Designing a minibinder for a CheX-like domain

The target is a chemotaxis phosphatase CheX-like domain-containing protein from Eubacteriales, possibly just one domain of it. The site is mostly helical, with adjoining loops and a short stretch of strand, and the binder has 63 residues in three helices. All structures and outcomes here are computed predictions of binding, with nothing measured.

Target sequence: MQNWLDQWKNAPVITRDNIPAIWKGGRSLDTLSQSEVLEILDRVMKDITNRLDTIQRSNQTPTLGPNDSCTVCTTFEGGYRATLTLCVDTNFLIHLAQRSMQEENVNAEDLEDFAKEYFNVICGQVAAKLFQAAHISSRFQIPKFSTGCYTPEETSQELVLNYTSNRNEGAQLIHKIPSEEENISDHTTKE

Starting binder: MSSEEARNAIAQFLGQFGEVAIDPDELKFIIKSAMKIAKEYAEESESKSFKIFLKLLEILLEN

This is the structural model for those sequences.
Amino acid sequence: MQNWLDQWKNAPVITRDNIPAIWKGGRSLDTLSQSEVLEILDRVMKDITNRLDTIQRSNQTPTLGPNDSCTVCTTFEGGYRATLTLCVDTNFLIHLAQRSMQEENVNAEDLEDFAKEYFNVICGQVAAKLFQAAHISSRFQIPKFSTGCYTPEETSQELVLNYTSNRNEGAQLIHKIPSEEENISDHTTKE
Amino acid sequence: MSSEEARNAIAQFLGQFGEVAIDPDELKFIIKSAMKIAKEYAEESESKSFKIFLKLLEILLEN
Repeated sequence: MQNWLDQWKNAPVITRDNIPAIWKGGRSLDTLSQSEVLEILDRVMKDITNRLDTIQRSNQTPTLGPNDSCTVCTTFEGGYRATLTLCVDTNFLIHLAQRSMQEENVNAEDLEDFAKEYFNVICGQVAAKLFQAAHISSRFQIPKFSTGCYTPEETSQELVLNYTSNRNEGAQLIHKIPSEEENISDHTTKE
Repeated sequence: MSSEEARNAIAQFLGQFGEVAIDPDELKFIIKSAMKIAKEYAEESESKSFKIFLKLLEILLEN
């Protein structure tokens, strides 16, 4: 009887060191469009979150104050280079944590732990779906948690997905692309 | 390896094997594998963070 470990050990392993060789002979290295990336982000966000509590897309920017919100953030590296930030109503995050932990009492340490693991899973599925859609290979950092709300920059480099719960609690998933591609066309500084 | 590093590594494992897994059945198999590994860590630790992480991984499989 084979187990999944034996099957897994025999599968090709993609590492940071062998990615160029794997991609060399096959597919185009084109990135997904911004709308396709947003679709993947939205699908992952809804698929994971709706297992815990109701969430839906919203056309309205939620009101997220510094005393009523939490932020969890990470940076993707590799073929997908972006910072993903989730800014969420604290009460909504507490409800998600309570359902995940199956506990009524969620202290501040528990809430931070939940937020980081929740975002770990979201980001892992984002990475997987980016590869499935376009063979984009990426990694992300350990999520960082803070209280308060991130204020999106007014640039074309930030794209925002707005959400609301059935209790009118808001969330924003903010996708920020670094401007390094624009810097490639600039002359470098002299020595 | 710290408990936080292990959970992050397992989450990244899911993303990295999404890079190898081309169809949904392979991805589901990889998620089940990640859950087995996380469960072994949870049995060695009474950390609430591993219990939270395991519940979130179960969500990926059950639906």

Each candidate is made from the best design so far and compared with it. Mutations are always in the binder.

Is E19V a favourable change for binding? It is predicted to be neutral and is not kept. Binder Glu19, in helix 1, rests against target Phe131. In a shifted pose, valine also reaches the target's Trp23 and Ser137, but these added contacts bring no evident gain.

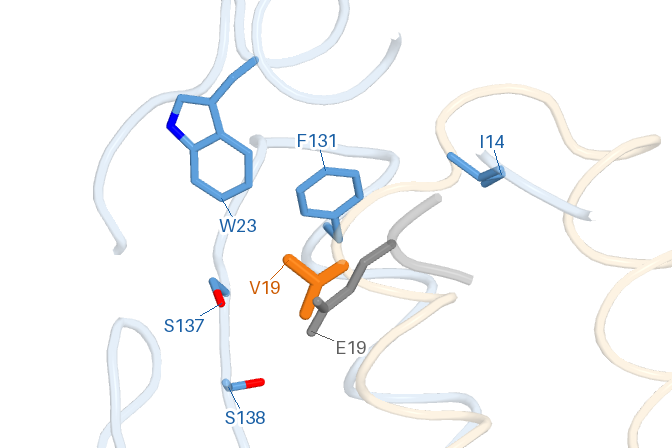
E19V near target Trp23, Phe131 and Ser137, with the old side chain gray, the new one orange and target residues blue. Here and below, any dashes link polar atoms that lie close in one sampled model; the description keeps to bonds found in a majority of the models.

After N8Y/G15N/I59L, does the binder attach better? No, it is predicted to attach less well, and the candidate is dropped. Beforehand, binder Asn8 in helix 1 hydrogen-bonds to target Asn120, Gly15 lies near target Gly124, and Ile59 in helix 3 meets target Arg51 and Leu52. The candidate has no reliable modelled pose, so crowding by tyrosine or asparagine is only a guess.

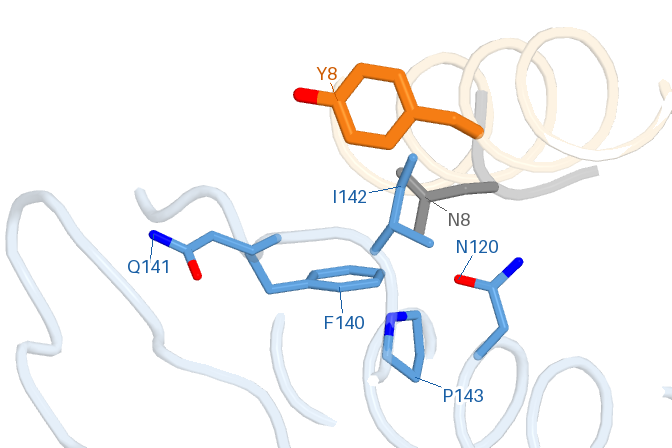
N8Y with target Asn120, Phe140, Gln141 and Ile142.

Is there any binding penalty from E19A/S49I? None; the prediction is a bonus, and both mutations carry forward. Binder Ala19 keeps target Phe131 and adds Ala128, a nonpolar patch that plausibly suits it. In helix 3, Ile49 leans on target Asp113 where serine made a hydrogen bond. The pose moves and some packing is lost elsewhere, leaving the source of the gain unclear.

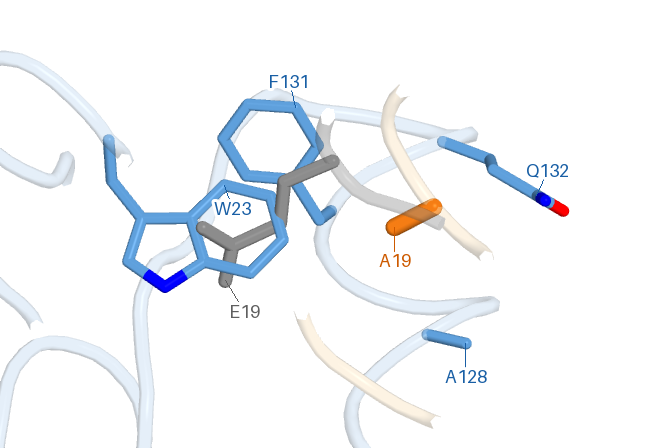
E19A with target Ala128 and Phe131, the old binder overlaid on the new pose.

Is R7L/G18L/N63S an improvement on the best design so far? No, it is a predicted step backward and is set aside. In helix 1, Leu7 still touches target Glu117 but loses arginine's salt bridge, while Leu18 gains a backbone hydrogen bond to target Gln132. At the binder's tail, Ser63 loses asparagine's hydrogen bond to target Arg51. The lost polar links may outweigh the new one.

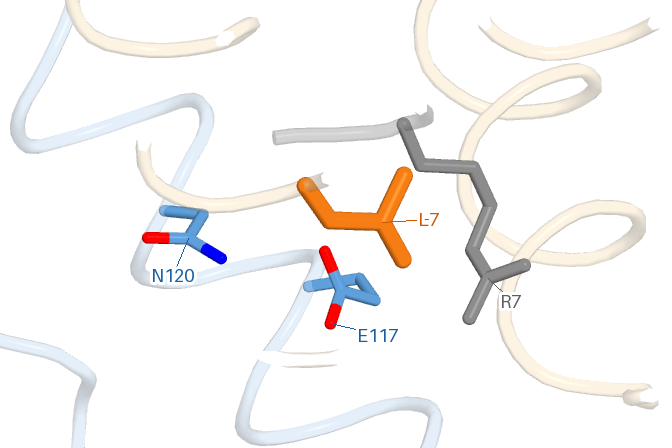
R7L with target Glu117 and Asn120.

Does E4D/Q12N/I49G give the target a stronger partner? Yes, a stronger one is predicted, and it becomes the best design so far. The shorter Asp4 and Asn12 preserve helix 1's salt bridge to target Lys116 and hydrogen bond to the Phe140 backbone, though Asp4 sits near the like-charged target Glu117. Gly49 gives up most of its contact with target Asp113. As the pose shifts, binder Asn8 gains hydrogen bonds to the backbone of target Phe140 and Gln141. This closer fit to the strand may explain the joint gain.

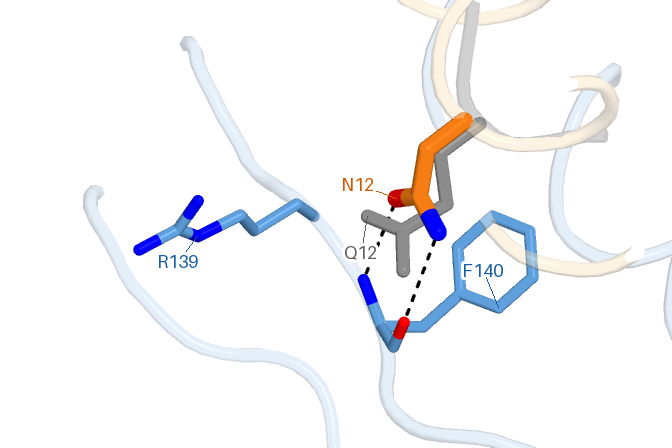
Q12N with target Arg139 and Phe140, the old binder overlaid on the new pose.

Would F13W/I31Y be a favourable change? Yes, it is computed to be favourable, and both mutations stay. Neither old side chain holds a steady contact at this stage. Trp13 in helix 1 now lays its larger ring against target Trp8 and Ile14, and the hydroxyl-bearing Tyr31 in helix 2 hydrogen-bonds to target Gln125. Either or both could be responsible.

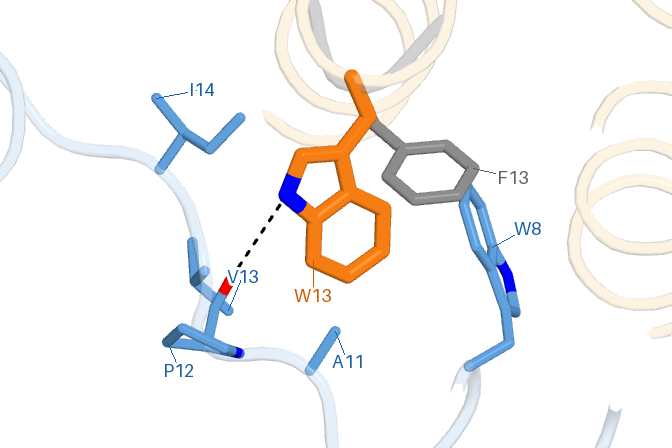
F13W with target Trp8 and Ile14.

With R7K/K36V/K48R, does the binder hold on better than before? No, its predicted hold is weaker, so the candidate is discarded. Lys7 retains the salt bridge to target Glu117, and position 36 in helix 2 has no lasting contact either way. Arg48 in helix 3 keeps its bridge to target Asp110 and adds Glu103. Binder Phe53 loses touch with target Val121, but the contacts offer no clear explanation.

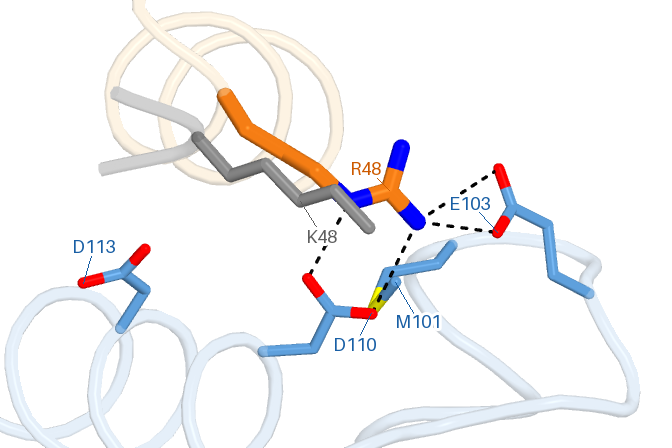
K48R with target Glu103 and Asp110.

Does Q16E/G18L cost any binding? No, the model predicts a benefit, and the pair is adopted. In helix 1, Glu16 settles against target Ile22, which glutamine only brushed, and Leu18 again makes the backbone hydrogen bond to target Gln132. The shifted pose also brings binder Trp13 onto target Ile19 and Pro20. Replacing glycine may steady the helix, and the result suggests that G18L was not the trouble in R7L/G18L/N63S.

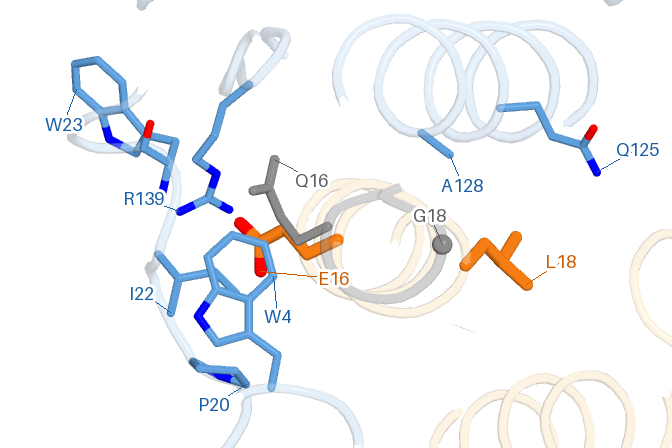
Q16E/G18L with target Pro20, Ile22, Trp23 and Arg139.

Does P24K improve on the best design so far? No, it is predicted to be on par, and proline stays. Position 24 in helix 2 makes no steady target contact with either side chain. The pose shifts and binder Trp13 leaves target Ile19 and Pro20 at no apparent cost.

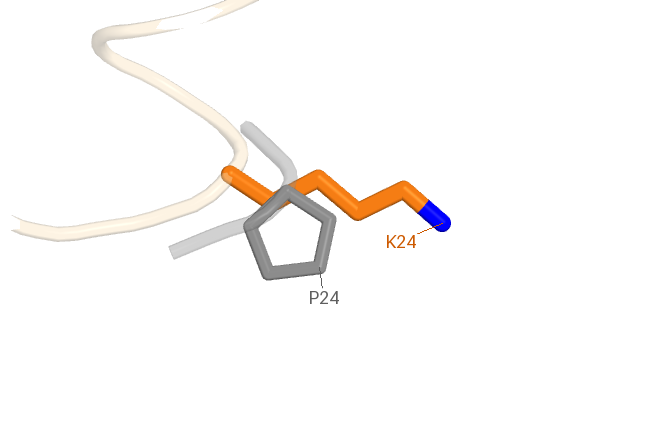
P24K, with no target residue near enough to be drawn.

Would Y31R/E44I make a stronger partner for the target? No, a far weaker one is predicted, and it is rejected. Helix 2 loses both Tyr31's hydrogen bond to target Gln125 and Glu44's salt bridge to target Arg16, and neither replacement finds a steady partner. A new bridge from binder Glu16 to target Arg139 does not compensate. The lost links probably matter, though this pair cannot separate them.

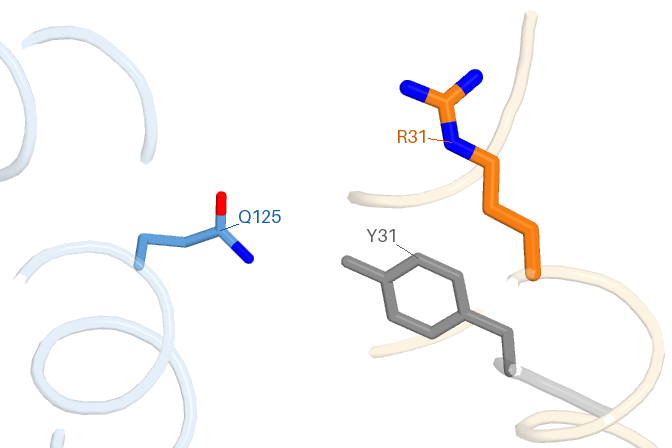
Y31R with target Gln125.

Is F53L, in helix 3, favourable for binding? Yes, the prediction is favourable, and Leu53 carries forward. Phenylalanine touches target Glu117 and Val121, whereas leucine touches only Glu117. Binder Asp4 also ceases to sit close to Glu117. This mutation earns the credit alone, perhaps because a smaller side chain lets the helices settle with less charge repulsion.

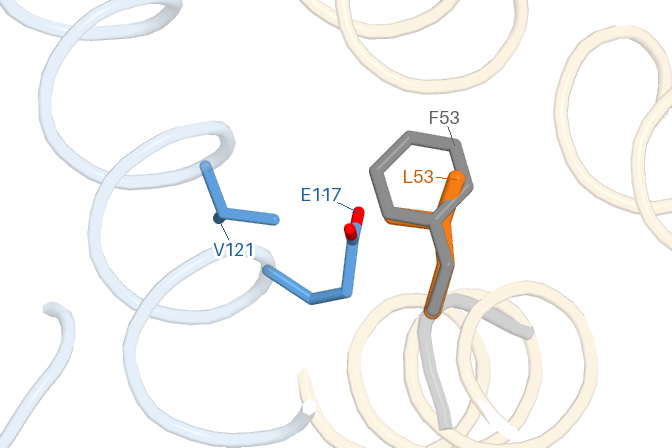
F53L with target Glu117 and Val121.

After A11M/K55R, is the attachment any better? No, it is predicted to be poorer, and neither mutation is kept. Binder Ala11 in helix 1 fits against target Asn120 and Phe140, while the longer methionine trades Phe140 for Val121. In helix 3, Arg55 loses lysine's hydrogen bond to target Gln102. Extra bulk beside the strand is a plausible cause.

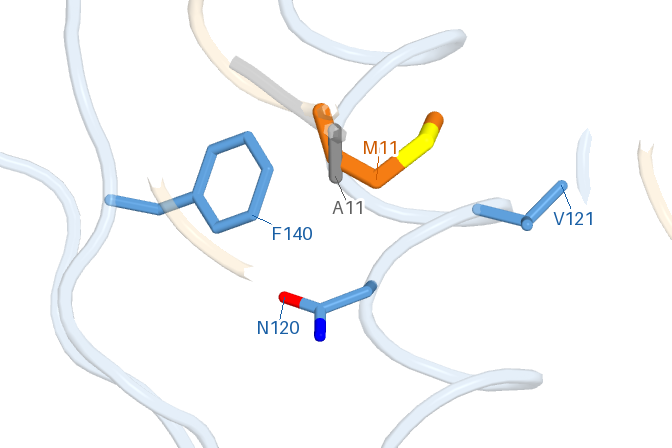
A11M with target Asn120, Val121 and Phe140.

Is there a binding penalty from L54I/K55R? None is predicted, and no bonus either, so the best design so far stands. Position 54 in helix 3 has no regular target contact before or after. Arg55 exchanges the hydrogen bond to target Gln102 for one to the Ser100 backbone, apparently an even trade. That casts more suspicion on Met11 in the previous candidate.

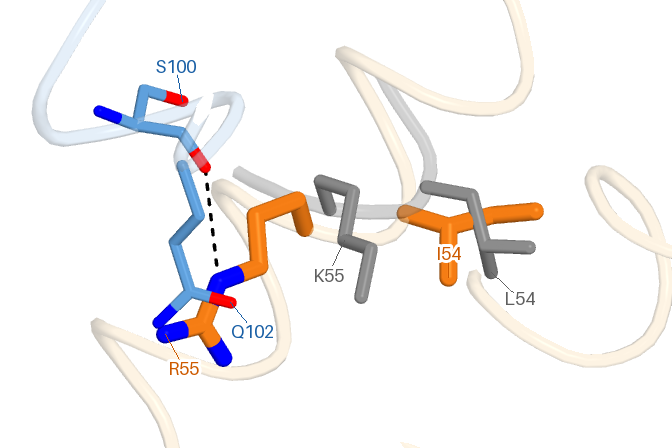
L54I/K55R with target Ser100 and Gln102.

Is A19V/K48R/K55R an improvement? No, it is a computed step backward and goes no further. Val19 meets target Ala128 and Phe131 as alanine does, Arg48 again bridges to target Glu103 and Asp110, and Arg55 keeps the bond to target Gln102. However, the pose shifts and binder Leu18 loses its backbone hydrogen bond to target Gln132. The branched valine next door may disturb it, though K48R is also suspect.

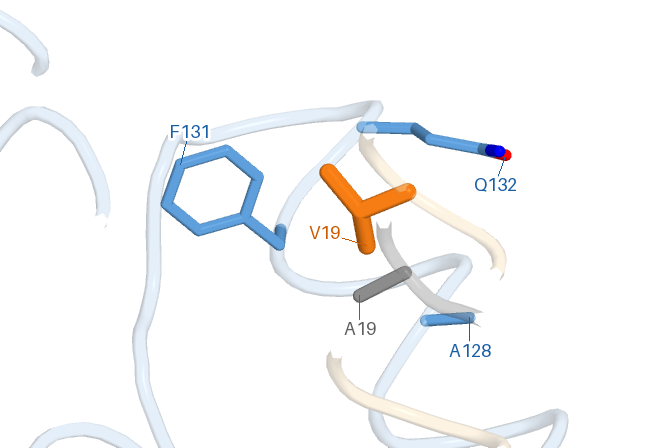
A19V with target Ala128, Phe131 and Gln132.

Does E44K/K55R/I59L offer the target a stronger partner? No, an equivalent one is predicted, and it is not adopted. Lys44 forfeits the salt bridge to target Arg16, and Arg55 lies against target Ser100 without bonding to Gln102. Leu59 keeps target Leu52 and adds a backbone hydrogen bond to Arg51. Unless that offsets a loss, Glu44's bridge looks dispensable, which points to Tyr31 as the larger loss in Y31R/E44I.

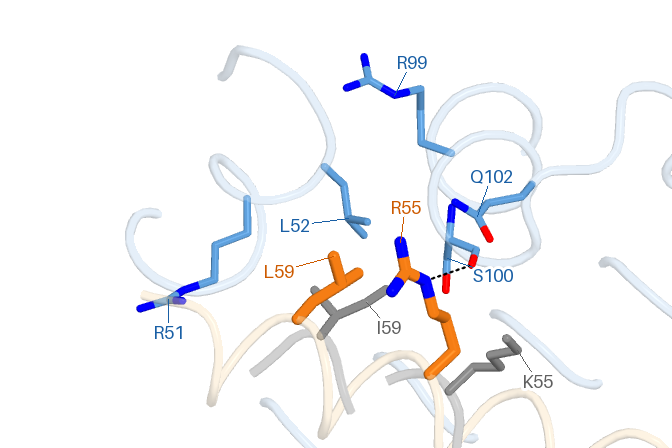
K55R/I59L with target Arg51, Leu52, Ser100 and Gln102.

The best design overall is the one reached with F53L, and it carries E4D/Q12N/F13W/Q16E/G18L/E19A/I31Y/S49G/F53L relative to the start. It is predicted to bind far better than the starting binder, with a confidently modelled interface.

Final binder: MSSDEARNAIANWLGEFLAVAIDPDELKFIYKSAMKIAKEYAEESESKGFKILLKLLEILLEN

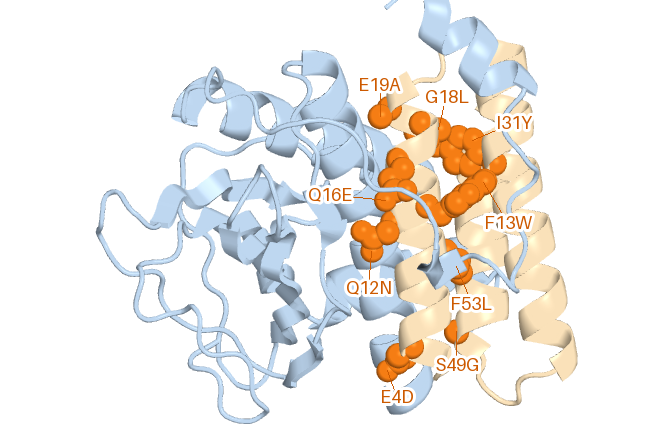
The final complex, with the target pale blue, the binder pale orange and side chains that differ from the start as orange spheres.

The predictions favor a helix 1 that fits closely against the target's strand. Binder Asn8 and Asn12 hydrogen-bond to the backbone around target Phe140, with a small Ala11 between them, while Asp4 and Arg7 pair with target Lys116 and Glu117. Further along, the favored design places a large aromatic at 13 against target Ile14 and Ile22, glutamate at 16 opposite Arg139, leucine at 18 by Gln132 and alanine at 19 against Phe131.

In helix 2, the predictions favor tyrosine at 31, bonded to target Gln125. Helix 3 supplies Lys48 for target Asp110 and the nonpolar Ile52, Leu56, Ile59 and Leu60 for the surface around target Leu52, Phe114, Tyr118 and Val121. Leucine is preferred to phenylalanine at 53, the only gain traced to a single mutation.

Changes to avoid, with the caution that each was tested alongside others, are replacing Tyr31 or Arg7, enlarging positions 8, 11 or 15, and putting arginine at 48. Added contacts alone, as with valine at 19, do not ensure better predicted binding.